Reshaping an antibody against an anti-sigma factor antagonist

The target is an anti-sigma factor antagonist from Eubacteriales, possibly one domain of a larger protein. Its site spans helices, strands and loops, mixing hydrophobic patches with exposed backbone and charged side chains.

Target sequence: MRYCHVRNRCLVIRLPGEIDHCQAEAIREECEIMFMKAIIQDVIFDFTAVNFMDSSGIGLILGRLRQVSPIGGNVYLFGGSPSMRKMWEMSGILGKVTVLDTVEEMKEVYE

Starting antibody Fv: VH: QVQLQQSGAELVRPGTSVKVSCKASGYTFTLQYDEWIKQRPGQGLEWIGVINIDSGVTNYNEKFRVKATLTADKSSSTAYMQLSSLTSDDSAVYFCARRQQLYWGQGTLVTVSA VL: DIVMTQAAPSVPVTPGESVSISCRSSKSLLLFKDDYRLFWFLQRPGQSPQVLIYRGSNRASGVPDRFSGSGSGTAFTLRISRVEAEDVGVYYCMQNLEDTNTFGSGTRLEIK

Here is the predicted structure of the unmutated complex.
């Protein structure tokens, strides 16, 4: 998979530099395949490479949240530039997801 | 509307095997994790294991690793649990559940009678 | 395996009153920060279990706000305010921190 990788029961999504409607759809399709191949409880979005994201990127995150929340899982956001973190705040998503700041914190979720 | 339909009650003899089925209807993709839970009167609930119906990947409660075998038929969205070497301790209601216990089947009573 | 303990096997209640049901785990259920891997289920008479609370304090869809979950670490509480007749049944806690899920023994809510 280009974006999606599974570590234990955690789906890690390495986001590309730009996330528009087309990229969000491609990532969503990979997520669906990974949920069919593995037993997944939690999702981590890795924003390390992200320079730009439109509202379809928020939709991608919220879609995964709806997918795992009823099953007791959580969605995590890793990294992210100051501008990305501002967008997360303004979208209201921070009350629904958990932010990871370091690789060590990310390892606590999937190890 | 998602519904899980389990096979009917079973009356079986000790030392034999039984196979319980669980079929989903209503839609397909997020119901691919089928879990099994045992309930004996007065004993509460015990989690048996989970199977991904599409891949056949399983994870078992160690207590049930020898007793239970989980299989699936992805074309019909049906999961199966086979219980082997039955004893009276295996007499219980067995539930299937999907999407990590969000959706539950109606339960299948298994009675092991000498 | 993580042992889940519900010390009270039953709790009587008068309709309209509030009640609390306790659950303890043999180890912390914290995955990360405020993410406690603890469910609450209700099994009404003759029915399959249904989820009420996930991750310690989050209500499942369609669950009335008179149900609330709280707690941290190894100690958790389900509170039911203004108990109604349809709340009768057995309440189970369950952990999904580890690969093997484990349930508490259940607490029966009985109307006087």
């Amino acid at each position: 998979m280009r974006y999606c990788h599974v570590r234990n029961r955690c789906l890690v999504i390495r986001l590309p530099g730009e996330i528009d409607h087309c990229q969000a759809e491609a990532i969503r399709e990979e997520c669906e395949i990974m949920f069919m191949k593995a037993i997944i409880q939690d999702v981590i979005f890795d924003f390390t490479a992200v320079n730009f994201m439109d509202s379809s990127g928020i939709g991608l995150i919220l879609g995964r949240l709806r997918q795992v929340s009823p099953i007791g899982g959580n969605v995590y956001l890793f990294g992210g530039s100051p501008s990305m973190r501002k967008m997360w705040e303004m979208s209201g998503i921070l009350g629904k997801v958990t932010v990871l700041d370091t690789v060590e914190e990310m390892k606590e979720v999937y190890e | 509307q998602v519904q899980l339909q389990q096979s009917g009650a079973e009356l079986v003899r000790p030392g034999t095997s039984v196979k319980v089925s669980c079929k989903a209807s209503g839609y397909t993709f997020t119901l691919q994790y089928d879990e099994w839970i045992k309930q004996r009167p007065g004993q509460g609930l015990e989690w048996i294991g989970v199977i991904n119906i599409d891949s056949g990947v399983t994870n078992y409660n160690e207590k049930f690793r020898v007793k239970a075998t989980l299989t699936a038929d992805k074309s019909s969205s049906t999961a199966y649990m086979q219980l082997s070497s039955l004893t009276s301790d295996d007499s219980a209601v067995y539930f299937c559940a999907r999407r990590q216990q969000l959706y539950w089947g109606q339960g299948t009573l298994v009675t092991v009678s000498a | 395996d993580i042992v889940m303990t519900q010390a009270a096997p039953s709790v009587p209640v008068t309709p309209g009153e509030s009640v609390s049901i306790s659950c303890r785990s043999s180890k912390s259920l914290l995955l990360f920060k405020d993410d406690y891997r603890l469910f609450w289920f209700l099994q009404r008479p003759g029915q399959s279990p249904q989820v009420l609370i996930y991750r310690g304090s989050n209500r499942a869809s369609g669950v009335p706000d008179r149900f609330s979950g709280s707690g941290s670490g190894t100690a958790f509480t389900l509170r039911i305010s203004r108990v109604e007749a349809e709340d009768v049944g057995v309440y189970y806690c369950m952990q999904n921190l580890e690969d093997t899920n484990t349930f508490g023994s259940g607490t029966r809510l009985e109307i006087k």

All structures and binding effects here are computed, not measured. Antibody residues are marked HC (heavy chain) or LC (light chain), and unmarked residues belong to the target. Numbering runs sequentially along each chain. The starting design is the initial running best.

The first variant pairs HC N52F with HC L102M. HC Asn52 hydrogen-bonds to the backbone of target Met36 and Ala38, while HC Leu102 rests on Pro70. The calculation strongly disfavors the pair. No reliable binding arrangement emerges, so contacts cannot explain why.

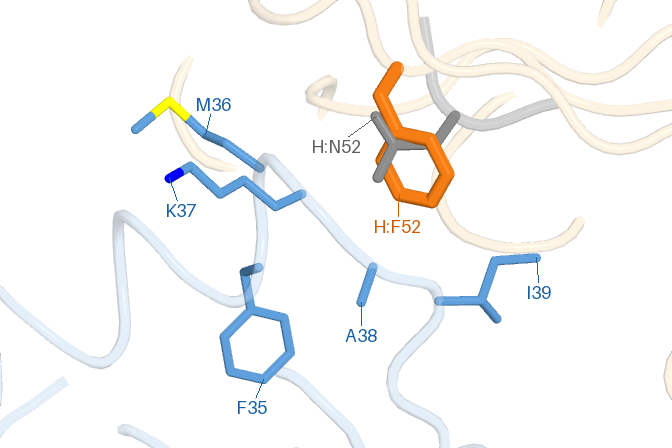
HC N52F near target Met36 and Ala38, with the old side chain gray, the new one orange and target residues blue. The close-ups each come from a single predicted structure, whose polar contacts are dashed; the text follows the consensus of the predictions, so the two can differ.

HC N52F returns with HC D54T, which replaces an aspartate lying against Met36. This variant scores below the running best. HC Phe52 meets Lys37 and Ala38, HC Thr54 finds no steady partner, and HC Tyr33 loses its bonds to the Phe35 and Ala38 backbone. The bulky ring may disturb its neighbors, though its effect is not isolated.

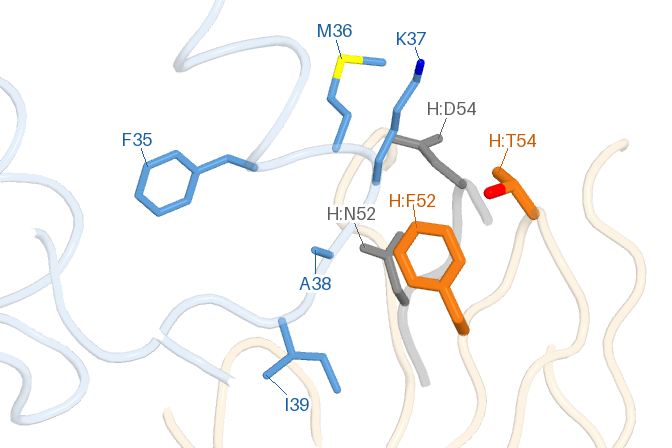
HC N52F and HC D54T beside target Phe35 through Ile39.

LC D35V and LC R37Y alter a polar cluster. LC Asp35 hydrogen-bonds to Asn74 and Tyr76 despite the like charge of nearby Asp42, with which LC Arg37 forms a salt bridge. The swaps are expected to hurt badly. The model cannot place the antibody reliably, perhaps because valine cannot replace those hydrogen bonds and tyrosine lacks the charge.

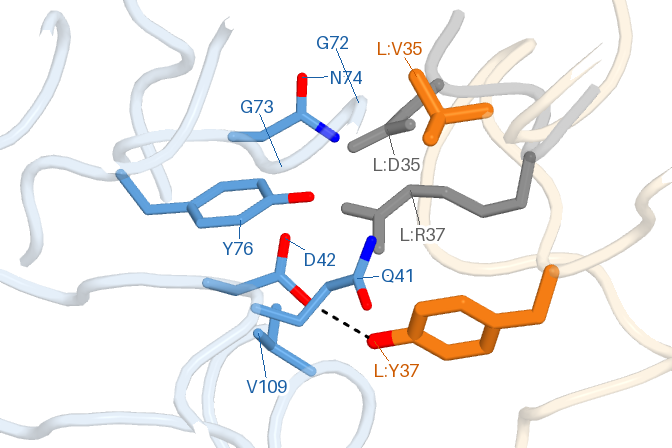
LC D35V and LC R37Y near target Asp42, Asn74 and Tyr76.

HC D54K reverses a charge beside Met36, and LC N96I changes a residue whose backbone bonds to Arg9. The variant scores about level with the running best and is not kept. Both contacts persist, plausibly because neither needs a particular polar side chain.

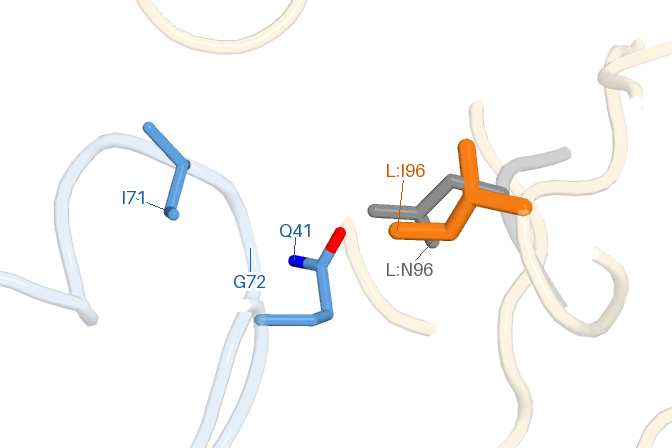
LC N96I with target Gln41, Ile71 and Gly72.

Next come HC Y33L and HC L102V, the latter at the Pro70 contact. HC Tyr33 lies against Ala38, Ile39 and Ile40 and bonds to the backbone of Phe35, Ala38 and Ile40. Predicted affinity is essentially unchanged, and the running best stays. HC Leu33 retains only Ile39, while HC Val102 grazes Pro70. Covering Ile39 may matter more here than the hydrogen bonds.

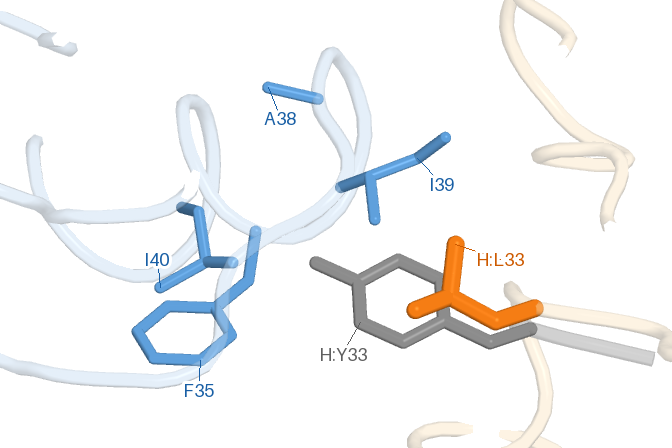
HC Y33L beside target Phe35, Ala38, Ile39 and Ile40.

HC R99V and HC Q100L change residues that touch Ile71, and LC F32Q and LC K33F accompany them. LC Phe32 nestles among Tyr76, Thr98, Leu100, Glu105, Glu108 and Val109, while LC Lys33 bonds to the Val99 backbone. The set scores far below the running best, with no dependable complex. Polar glutamine may suit that partly hydrophobic patch poorly, but any of the swaps could contribute.

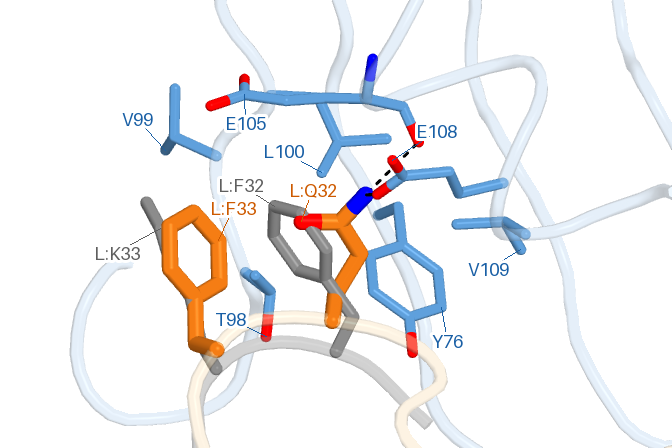
LC F32Q and LC K33F near target Tyr76, Val99, Leu100 and Val109.

HC T30I changes a residue that brushes Gln67, and LC R55M replaces an arginine that leans on Gly72 and bonds to Asn74. Together they are expected to reduce affinity sharply. The binding geometry is uncertain, though methionine's inability to donate that hydrogen bond is a possible cause.

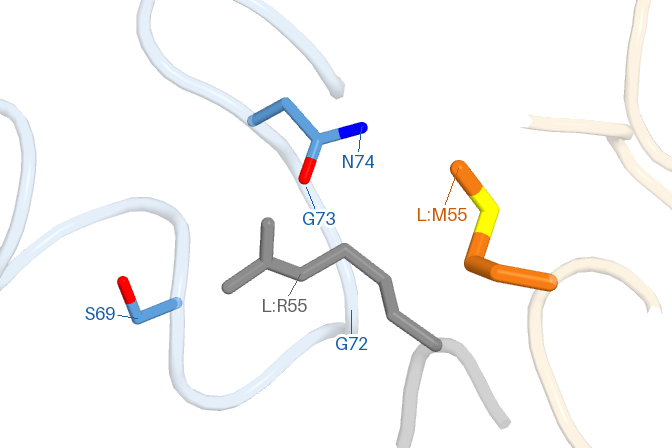
LC R55M beside target Gly72 and Asn74.

Another variant combines HC N52E, HC Q100P, LC R37K and LC E98G. The old residues respectively bond to the Met36 and Ala38 backbone, touch Ile71, pair with Asp42 and skim Arg9. The calculation favors this variant, and all four swaps carry forward in the new running best.

HC Glu52 now rests on Met36 and HC Pro100 on Gln67. LC Lys37 keeps the salt bridge and adds a bond to the Gly72 backbone, while the backbone of LC Gly98 bonds to Arg9. Elsewhere, HC Leu31 gains Met36 and HC Val57 gains Lys37, though HC Asp54 leaves Met36. Glycine's flexibility may help its loop approach Arg9, but no single swap can take the credit.

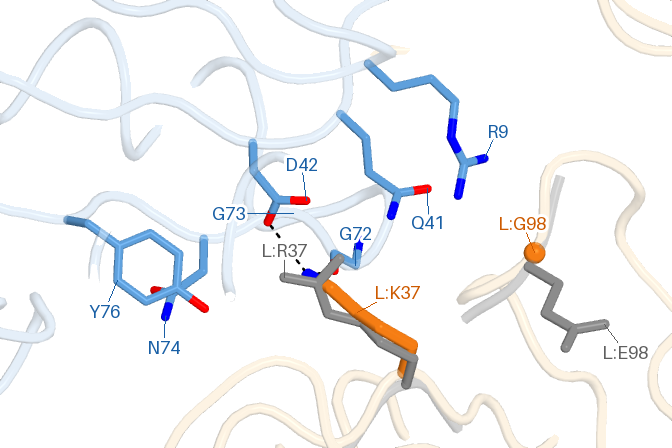
LC R37K and LC E98G with target Arg9, Asp42 and Gly72.

On this background come HC L31S, LC L31V, LC K33F and LC K37T. HC Leu31 covers Phe35 and Met36, LC Leu31 touches Val109, LC Lys33 engages Thr98 and Val99, and LC Lys37 holds Asp42 and Gly72. The combination is heavily disfavored and yields no trustworthy placement. Giving up hydrophobic bulk and a salt bridge together may be too costly.

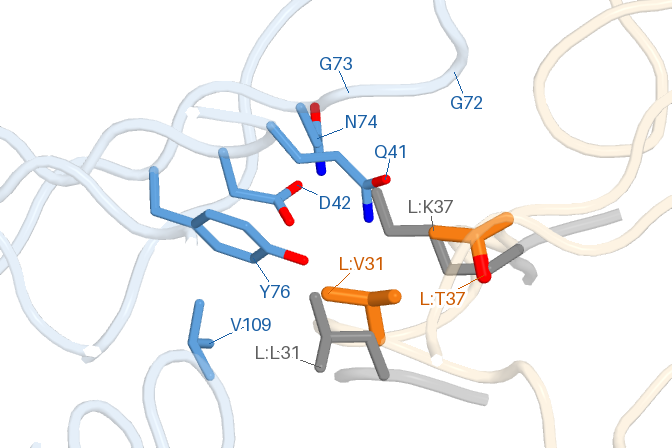
LC L31V and LC K37T laid onto the earlier design's pose, near target Asp42 and Val109.

HC S55K, LC D35V, LC K37G and LC D99E follow. HC Ser55 bonds to the Met36 backbone, LC Asp35 and LC Lys37 engage the cluster around Asp42 and Asn74, and LC Asp99 just reaches Arg9. The variant scores far below the running best. Its contacts are unresolved, but it again strips the polar cluster of partners, a plausible cause.

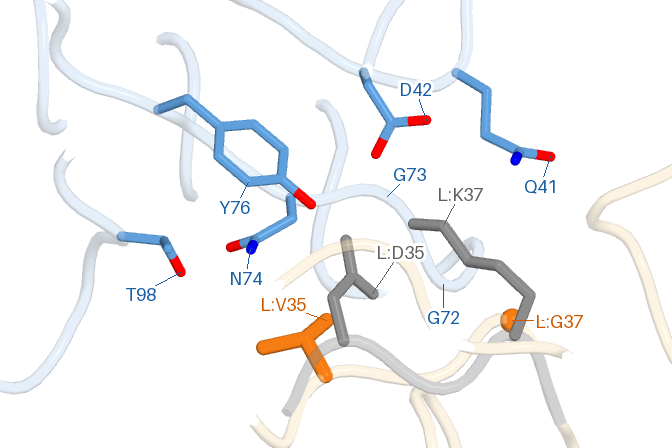
LC D35V and LC K37G laid onto the earlier design's pose, near target Asp42, Asn74 and Tyr76.

HC L31K and LC L31T replace the leucines on Phe35 and Met36 and on Val109. Alongside them, LC D35E lengthens the partner of Asn74 and Tyr76, and LC G98S adds a side chain at the Arg9 contact. A large loss of affinity is predicted. No clear complex forms in the model, possibly because polar residues now face hydrophobic surfaces.

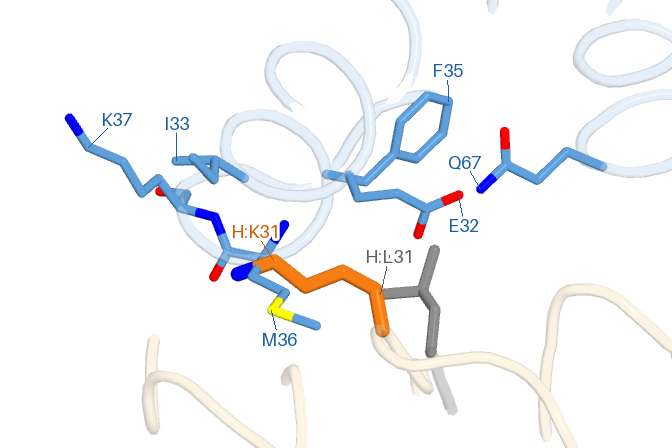
HC L31K laid onto the earlier design's pose, beside target Phe35 and Met36.

HC Q101F and LC L97Y introduce aromatic rings. HC Gln101 only grazes Pro70, and LC Leu97 bonds through its backbone to Arg9. The pair scores above the running best and replaces it, so both swaps are kept.

LC Tyr97 hydrogen-bonds to Glu108, whereas HC Phe101 has no lasting target contact. The antibody also shifts: HC Phe29 reaches Pro70, and HC Leu31 and HC Tyr33 settle on Ile71. In exchange, HC Leu31 leaves Met36, and HC Tyr33 gives up its bonds to Phe35 and Ala38. The gain may reflect tyrosine's hydroxyl, the new hydrophobic packing, or both.

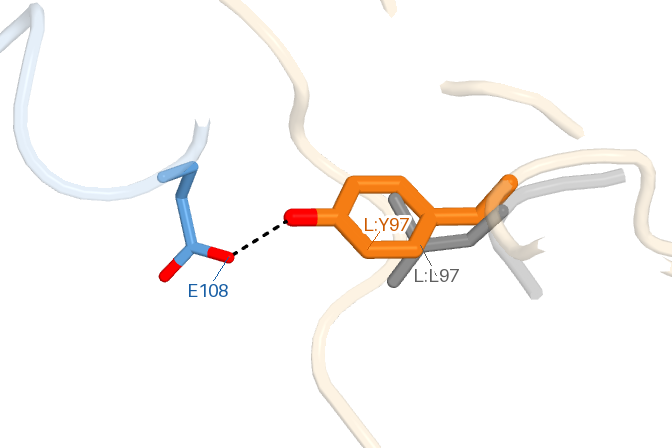
LC L97Y near target Glu108, with the old binder laid onto the new pose.

LC F32Y adds a hydroxyl to the ring now seated among Ile44, Tyr76, Leu100, Glu105 and Val109, while LC G98L enlarges the glycine bonded to Arg9. The swaps are expected to hurt greatly, and no reliable structure results. The hydroxyl may be hard to bury, or leucine may restrict the loop.

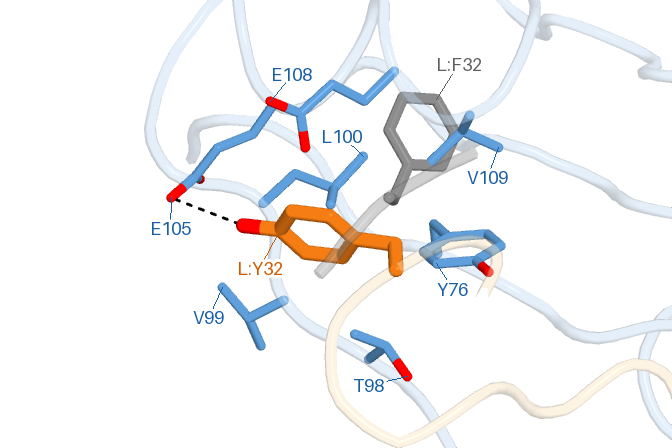
LC F32Y among target Tyr76, Leu100, Glu105 and Val109.

The next variant carries HC P100S, LC D35S, LC R55Y and LC D99K. The original residues respectively touch Ile71, bond to Asn74 and Tyr76, bond to Gly72 and Asn74, and skim Asn8 and Arg9. The calculation disfavors it. HC Ser100 and LC Tyr55 bond to Gln41, and the LC Lys99 backbone bonds to Arg9, but LC Ser35 hardly reaches Asn74 or Tyr76. The new bonds apparently fail to offset those lost around Asn74.

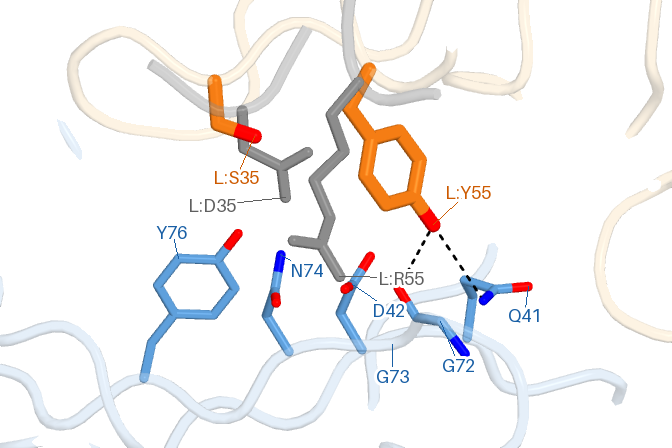
LC R55Y and LC D35S near target Gln41, Asn74 and Tyr76.

HC Y33N, HC S55T, HC N59H and LC F32I arrive together. HC Tyr33 engages Ile39, Ile40 and Ile71, HC Ser55 touches Met36, HC Asn59 brushes Ile39, and LC Phe32 occupies the patch around Leu100. The variant scores far below the running best. In a shifted complex, HC Asn33 keeps only Ile39, LC Ile32 misses Ile44 and Val109, and the other two make little or no contact. Packing by HC Phe29 on Pro70 and HC Leu31 on Phe35 and Ile71 also disappears, suggesting a broad loss of hydrophobic fit.

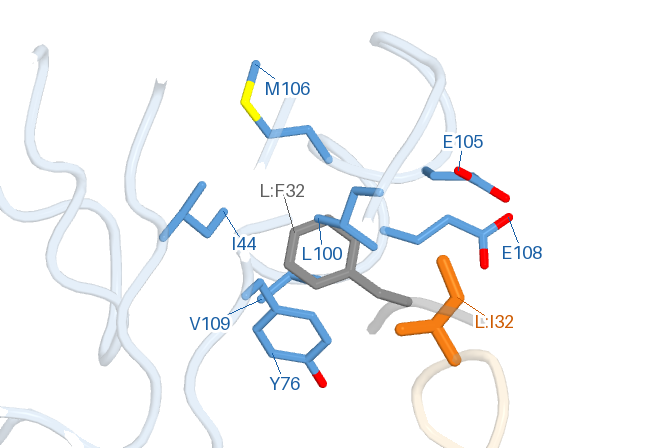
LC F32I among target Ile44, Tyr76, Leu100 and Val109.

HC S55T and LC F32Y recur, at the Met36 contact and the Leu100 patch. They join HC T58R, at a glancing contact with Ile39, and LC G98M, at the Arg9 bond. Affinity is expected to fall steeply, and the contacts cannot be assigned. The resemblance to the earlier LC F32Y and LC G98L pair hints at a shared cause without separating the positions.

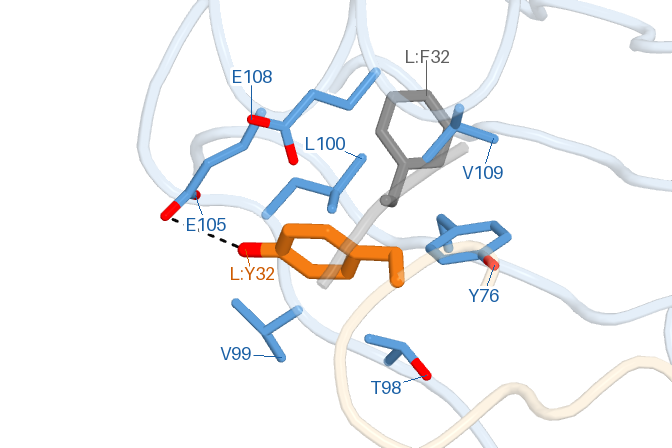
LC F32Y beside target Tyr76, Thr98, Leu100 and Val109.

HC Y33S and HC R99K change residues that both touch Ile71 and bond to the Ile40 backbone. With them, LC Y97Q and LC G98P alter the partners of Glu108 and Arg9. The set is strongly disfavored, leaving no credible arrangement to inspect. Reduced packing on Ile71 or a loop stiffened by proline could contribute.

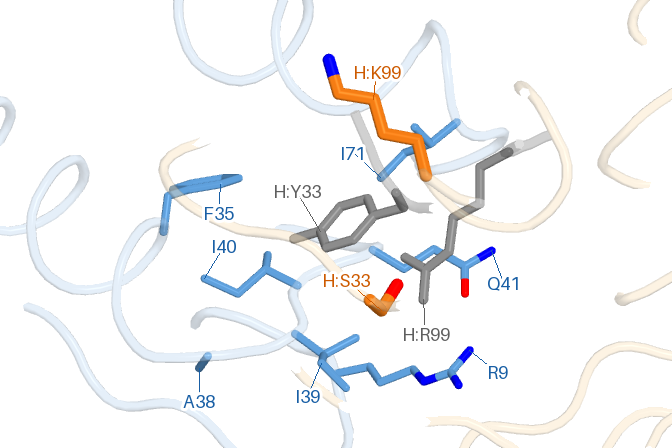
HC R99K and HC Y33S near target Arg9, Ile39, Ile40 and Ile71.

The overall best design carries HC N52E, HC Q100P, HC Q101F, LC R37K, LC L97Y and LC E98G. It scores far above the start, and its interface is predicted with confidence.

Final sequence: VH: QVQLQQSGAELVRPGTSVKVSCKASGYTFTLQYDEWIKQRPGQGLEWIGVIEIDSGVTNYNEKFRVKATLTADKSSSTAYMQLSSLTSDDSAVYFCARRPFLYWGQGTLVTVSA VL: DIVMTQAAPSVPVTPGESVSISCRSSKSLLLFKDDYKLFWFLQRPGQSPQVLIYRGSNRASGVPDRFSGSGSGTAFTLRISRVEAEDVGVYYCMQNYGDTNTFGSGTRLEIK

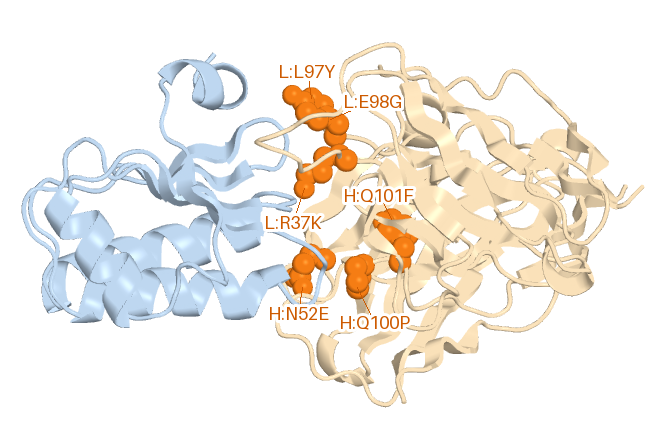
The whole final complex, with the target pale blue, the binder pale orange and side chains that differ from the start as orange spheres.

Against this target, the predictions favor covering two hydrophobic areas. HC Phe29, HC Leu31, HC Tyr33 and HC Pro100 share the surface formed by Phe35, Ile39, Pro70 and Ile71. HC position 33 appears to want a sizable hydrophobic side chain, since leucine is tolerated in the starting background. The patch around Ile44, Tyr76 and Leu100 seems to prefer phenylalanine at LC position 32.

The favored polar partners are LC Asp35 and LC Arg55 at Asn74, a positive charge at LC position 37 facing Asp42, LC Tyr97 at Glu108, and a flexible LC Gly98 offering its backbone to Arg9. The predictions argue against small or polar replacements on the hydrophobic areas, removing the Asp42 salt bridge, sacrificing the Asn74 bonds and replacing LC Gly98. Because every variant combines swaps, these preferences remain inferences from recurring patterns.